Nanobody design against a SnoaL-like protein

A lysine on a helix was the most distinctive residue of the site on the target, a SnoaL-like domain-containing protein from Burkholderiaceae. Alanines, an arginine and a leucine lay around it, with a proline-rich loop nearby. The structures and binding outcomes that follow all came from computation, and none was measured.

Target sequence: MTLDEFTALHEISQTKYRYLRAVDTQDWELLRSCFTDDASVWYNQGKFTAEGPDNIIARLKAWFLPVVYSSHIALQPEIELTGPDTAKGTWRLQDIVHFKGPVPDPVRNLTGGEEITGAGYYYDDYRCVNGQWKIARTGYVRLFEQIARRAGRGDVEVKGVDERGVIKAA

Starting nanobody (VHH): QVQLVESGGGLVRTGGSLRLSCAASGSTLKNYVVKWYRQAPGLQREWIATILPDGDAAYASSVEGRFTGSRENEETVYLYLNNLEPEDTAVYYCEVIDTDTFESYWGQGTQVTVSS

Predicted structure:
């Protein structure tokens, strides 16, 4: 493995980490910067698909509107350089998402206060554009998910915490 | 309660265009996510578009490039249906979601019929 190849693997990983941070912080400009201009997504076994960064961002904005907190972690990458400017990656995914209100989701029937946890795999295509590695295609399958339905129960409380450790009101 | 009225449906030839409207009675939609759905006879309701308060929009692949959502004012959200085909025949519904409370409201629908 050459130094240039090792550097590419590092830069691809950095792009994936920024993508995940952008999702969890709802930083839509950062998220857009992670994609090629022709990027596409296929999330959740293909139940959520979008073509082009504008469409991807709009769909994600809508989905994340009721999200209080989320954490999407991808680890253990198996990255293959498939050409000088192309690569593929497989990542282990674990996530947790907390919802603050009723959500029209006929499959999951989310009414507010739910927590979704799950695990699966990302399958990504990457392309180097003007010296920057970007996501050309990303998608995931879930192996399982758990939905904790806590609305109105009061026995579990979810709070944000600032950088000084002070608990924030939701 | 918010009451929604869809309008603008009708009969149109293949290749024609229509403009659907979604409006709230006695209120604005400036702080609502607006989603469009359609339901053809005997089929399940299909999501087709989402229009965010800031005007960003997302579309199902079946309508992308032909349908366009627009926020031209604070009272009404439009869905422009272009290059219509007989397969687009359906009752079209809007759902609005309050961005503060996440309460959702549905209209009664407007019929679109596309003839050969």
């Amino acid at each position: 493995m050459t130094l240039d190849e090792f550097t590419a693997l590092h830069e691809i990983s950095q792009t994936k980490y920024r993508y995940l941070r952008a999702v969890d912080t709802q930083d839509w400009e950062l998220l857009r910067s992670c994609f090629t201009d022709d990027a596409s997504v296929w999330y959740n076994q293909g139940k959520f698909t979008a073509e082009g960064p504008d469409n991807i961002i709009a769909r994600l904005k809508a989905w994340f509107l009721p999200v209080v907190y989320s954490s999407h972690i991808a680890l253990q990458p198996e990255i293959e350089l498939t050409g000088p400017d192309t690569a593929k990656g497989t990542w282990r995914l674990q996530d947790i998402v907390h919802f603050k209100g009723p959500v029209p989701d006929p499959v999951r029937n989310l009414t507010g206060g739910e927590e979704i946890t799950g695990a699966g795999y990302y399958y990504d295509d990457y392309r180097c554009v003007n010296g920057q590695w970007k996501i050309a295609r990303t998608g995931y399958v879930r192996l399982f998910e758990q939905i904790a339905r806590r609305a109105g129960r009061g026995d579990v409380e979810v709070k944000g915490v600032d950088e000084r450790g002070v608990i924030k009101a939701a | 309660q918010v009451q929604l009225v869809e309008s603008g449906g009708g009969l149109v030839r293949t290749g024609g265009s229509l403009r659907l409207s979604c409006a709230a009675s006695g209120s604005t939609l400036k702080n609502y996510v607006v989603k469009w759905y359609r339901q053809a006879p005997g089929l399940q309701r299909e999501w087709i578009a989402t229009i965010l308060p800031d005007g960003d929009a997302a579309y199902a692949s079946s309508v992308e490039g032909r349908f366009t959502g627009s926020r031209e004012n604070e009272e009404t959200v439009y869905l422009y249906l272009n290059n219509l085909e007989p397969e687009d025949t359906a009752v079209y519904y809007c759902e609005v979601i309050d961005t503060d409370t996440f309460e959702s409201y549905w209209g009664q629908g407007t019929q679109v019929t596309v003839s050969s």

Numbering ran sequentially along each chain, without an antibody scheme. In the starting model, the binder's CDR2 lay against the helix: D54 and D56 formed salt bridges with the lysine, target K61, while binder L52 rested on target A58, K61 and A62. Binder V33 and T99 met target L65, and F102 in CDR3 reached target L65, P66 and the loop from K100 to P102.

1. T50V/D56E/E103V underperformed the starting design in silico. In CDR2, T50 had grazed target A62 and D56 had paired with target K61, while E103 in CDR3 had no lasting partner. The mutant could not be placed reliably on the target, and no single mutation could be blamed.

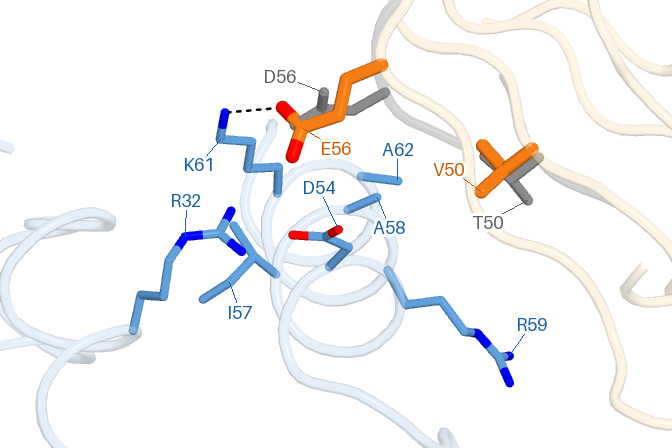
D56E and T50V near target A58, R59, K61 and A62, with old side chains gray, new ones orange and target residues blue. These views use one predicted model apiece and draw its polar contacts as dashes; a bond that most other predictions lack is treated as absent in the text.

2. T99K was predicted to bind more tightly than the starting design and became the running best. The CDR3 threonine had rested on target L65, whereas the lysine made no steady contact with the target. The contacts therefore did not explain the gain.

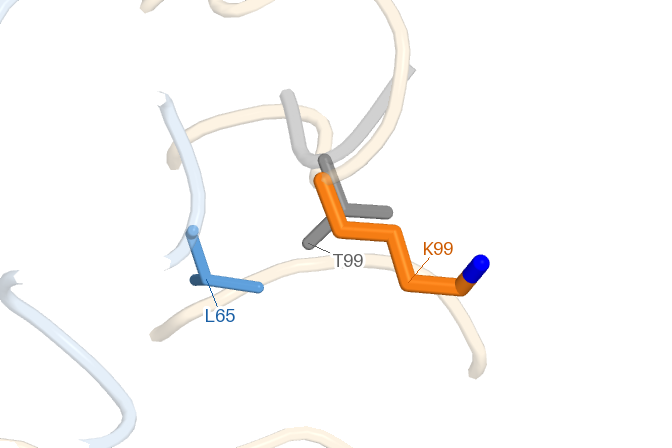
T99K beside target L65.

3. V33D greatly underperformed the running best in silico. The CDR1 valine had only brushed target L65, and the mutant had no dependable pose. Placing a carboxylate beside a leucine may have cost hydration without any compensation in this sequence background.

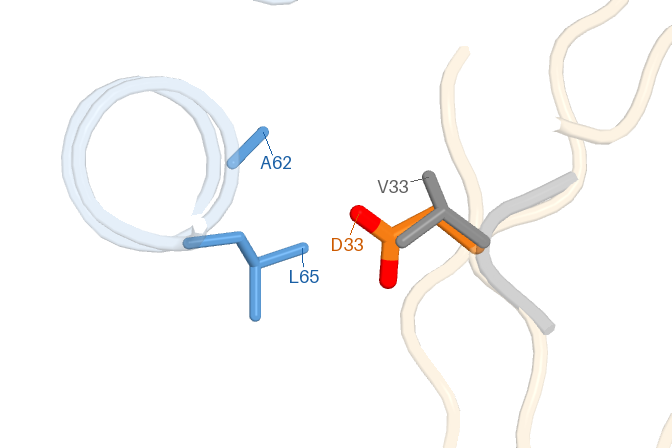
V33D laid onto the earlier pose, with target A62 and L65.

4. With L52D, predicted binding was far weaker than for the running best. The CDR2 leucine had covered target A58, K61 and A62, and no convincing complex emerged without it. Alanine methyl groups and the hydrocarbon stem of a lysine make a nonpolar patch, which probably suited a short, charged side chain poorly.

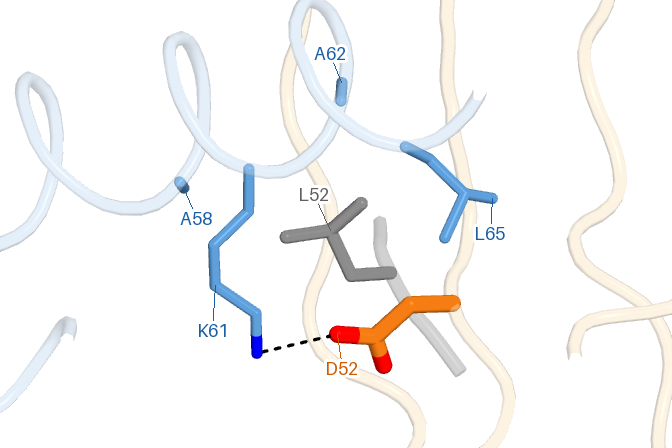
L52D with target A58, K61, A62 and L65.

5. L52N also fell far below the running best in silico, and its position on the helix was uncertain. Asparagine resembles aspartate but is neutral, so charge alone could not explain both results. The likelier common cause was the loss of leucine's nonpolar packing against target A58, K61 and A62.

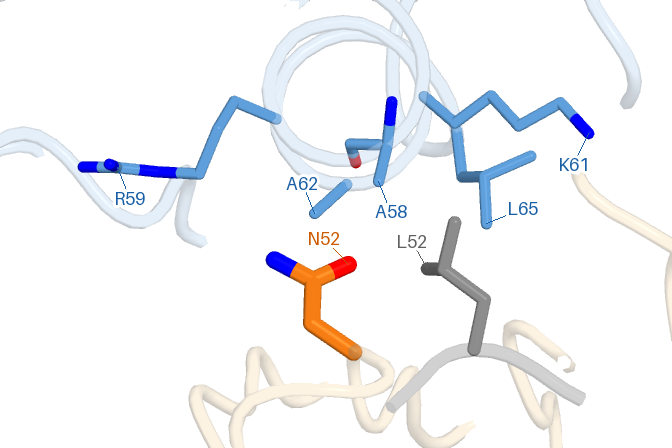
L52N with target A58, R59, K61, A62 and L65.

6. V33D/K35R/Y59W outperformed the running best in silico, and all three mutations were carried forward. In CDR1, K35 had scarcely reached target P104, but R35 hydrogen-bonded to the backbone of target P102 and lay against V103 and P104. Binder D33 packed against target L65, and the backbone hydrogen bond at CDR2 position 59 moved from target N55 to R59. Binder W47, T50 and E64 gained contacts with target P104, A62 and N55, respectively, while L52 lost target A58 and F102 lost target L65 and P102. Arginine's reach to the loop was a plausible contributor, though this mutant did not isolate it. V33D had been harmful alone, so its effect apparently depended on its company.

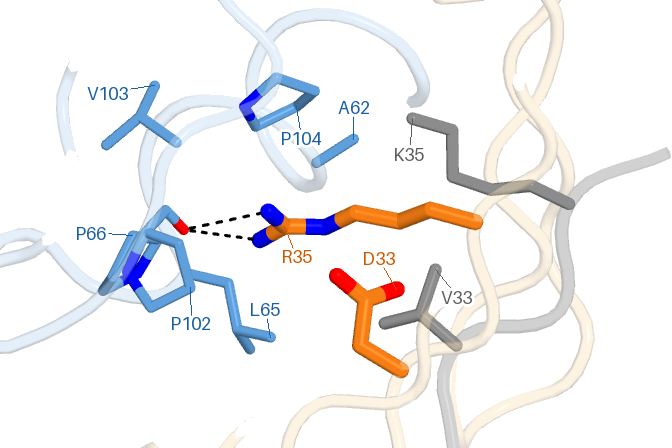
K35R and V33D with target A62, L65, P66 and P102 to P104.

7. F102Q was predicted to bind much more weakly than the new running best. The phenylalanine had lain against target P66, K100 and G101, whereas the mutant found no reliable placement. Aromatic rings pack well on proline and flat stretches of backbone, a role that a flexible amide probably could not fill.

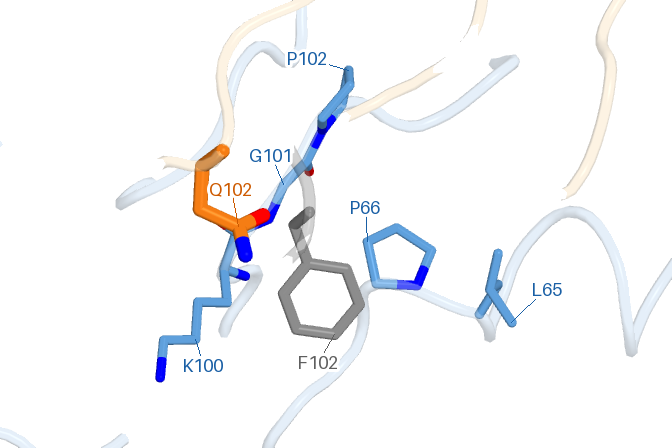
F102Q laid onto the earlier pose, with target L65, P66 and K100 to P102.

8. D33V/R35K/D54E underperformed the running best in silico. Binder V33 still touched target L65 and E54 kept the salt bridge to target K61, but K35 lost the arginine's hold on target P102 to P104. Binder W47 and I97 also let go of that loop, while new contacts formed with target N55 and A58. The pattern suggested that loop contact mattered, although the mutations' separate effects remained unknown.

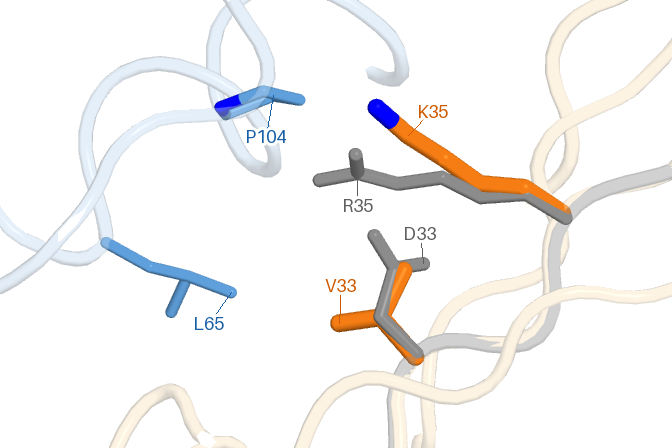
R35K and D33V near target L65 and P104, with the old binder laid onto the new pose.

9. For T50V/L52F/F102Y, computed binding was far weaker than for the running best. Binder T50 and L52 had sat on the helix around target A62, and F102 on target P66, K100 and G101. The new side chains could all pack in principle, but no trustworthy pose resulted. Extra bulk or altered hydroxyl groups may have spoiled the fit.

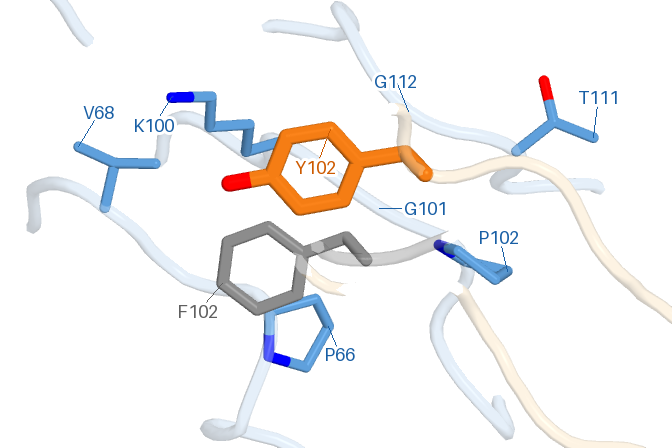
F102Y laid onto the earlier pose, near target P66 and K100 to P102.

10. D56E underperformed the running best by a wide margin in silico. The aspartate had formed a salt bridge with target K61, and the mutant could not be positioned with confidence. Glutamate keeps the charge but adds a methylene group, so this pairing seemed to depend on geometry as well as charge.

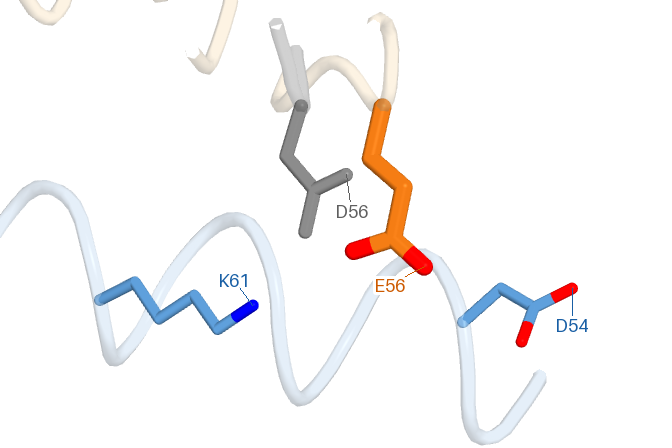
D56E with target D54 and K61.

11. R35H was predicted to bind far more weakly than the running best, and it yielded no settled complex. Histidine is shorter than arginine and mostly neutral. It probably could not both reach the backbone of target P102 and lie along V103 and P104.

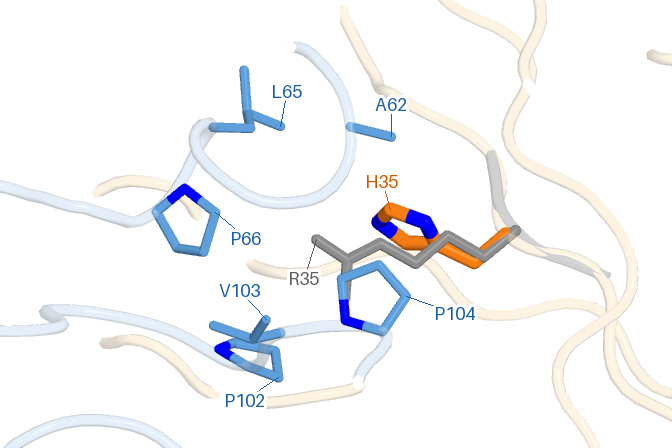
R35H laid onto the earlier pose, near target L65, P66 and P102 to P104.

12. D33Q outperformed the running best in silico and replaced it. The aspartate had contacted only target L65. Glutamine kept that contact, packed against target A62 and hydrogen-bonded to its backbone, presumably because the longer, neutral side chain could donate a hydrogen bond where a carboxylate could not. Binder L52 regained target A58, and binder I97 and F102 picked up target L65, though F102 lost target G101.

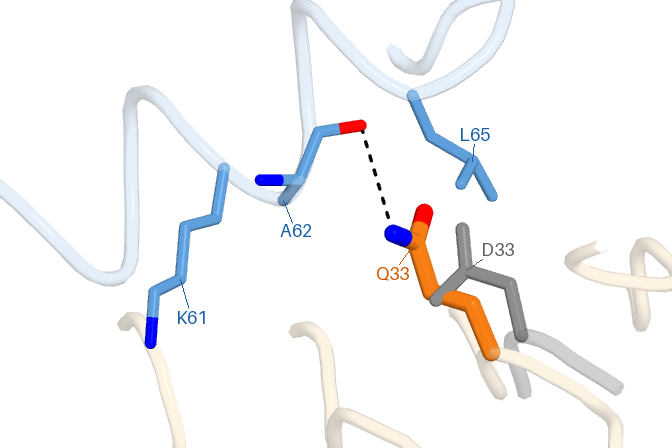
D33Q with target K61, A62 and L65.

13. D54N left predicted binding much weaker than that of the running best. The CDR2 aspartate had paired with target K61, and the mutant's pose was unresolved. Because asparagine has nearly the same shape, the negative charge was probably what mattered.

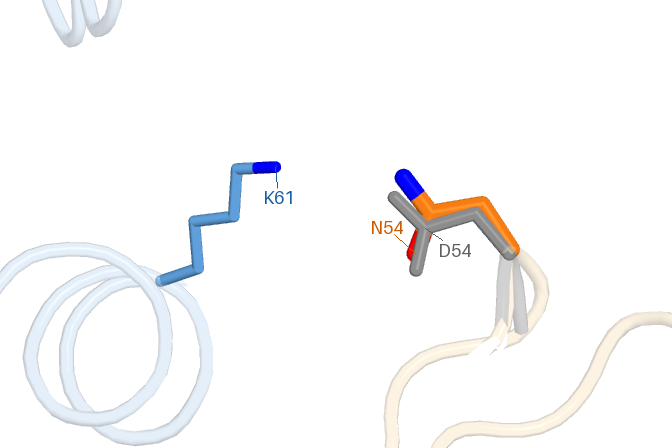
D54N laid onto the earlier pose, beside target K61.

14. E95I sharply underperformed the running best in silico and gave no reliable pose. The CDR3 glutamate had made only glancing contact with target P102, too little to explain so large a loss.

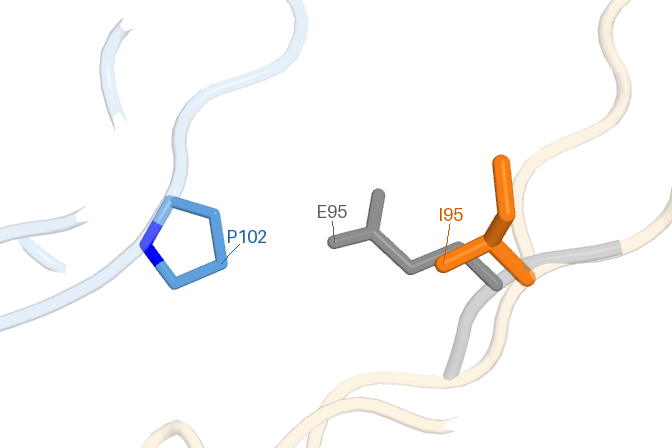
E95I beside target P102.

15. A58Q/E95Y/F102E was predicted to bind much more weakly than the running best. Binder A58 had fitted against target A58 and R59, E95 had skimmed target P102, and F102 had covered target L65, P66 and K100. No credible arrangement was found for the mutant. Other replacements at binder positions 95 and 102 had each been costly alone, so the effect of A58Q could not be judged.

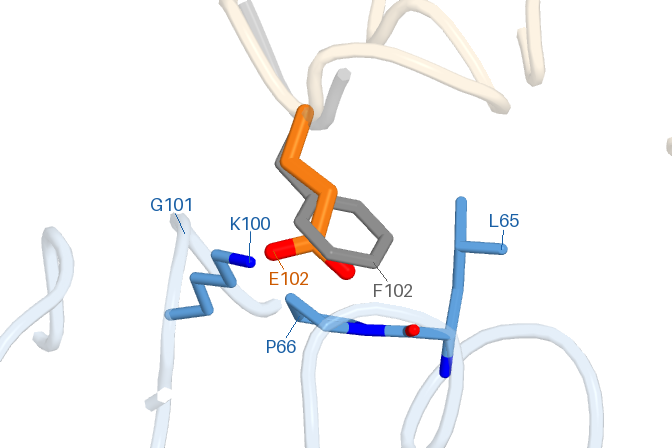
F102E laid onto the earlier pose, with target L65, P66, K100 and G101.

The overall best was mutant 12, which differed from the start by V33Q/K35R/Y59W/T99K. It was predicted to bind far more tightly than the starting design, and its interface was modelled with moderate confidence.

Final sequence: QVQLVESGGGLVRTGGSLRLSCAASGSTLKNYQVRWYRQAPGLQREWIATILPDGDAAWASSVEGRFTGSRENEETVYLYLNNLEPEDTAVYYCEVIDKDTFESYWGQGTQVTVSS

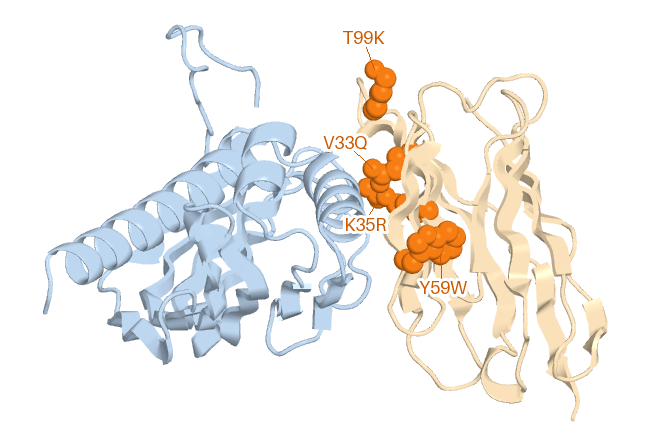
The whole final complex, with the target pale blue, the binder pale orange and side chains that differ from the start as orange spheres.

The predictions favored a binder that held both the helix and the proline-rich loop. On the helix, this meant aspartates at binder positions 54 and 56 for target K61, leucine at 52 for the nonpolar patch, and glutamine at 33 for the backbone of target A62. Toward the loops, it meant arginine at binder position 35 for target P102 to P104, and phenylalanine at 102 for target L65, P66 and K100. Binder E95 and K99 were also favored, for reasons the contacts did not reveal. The changes to avoid were polar replacements for binder L52 or F102, a shorter side chain at 35, loss of charge at 54 and extra length at 56.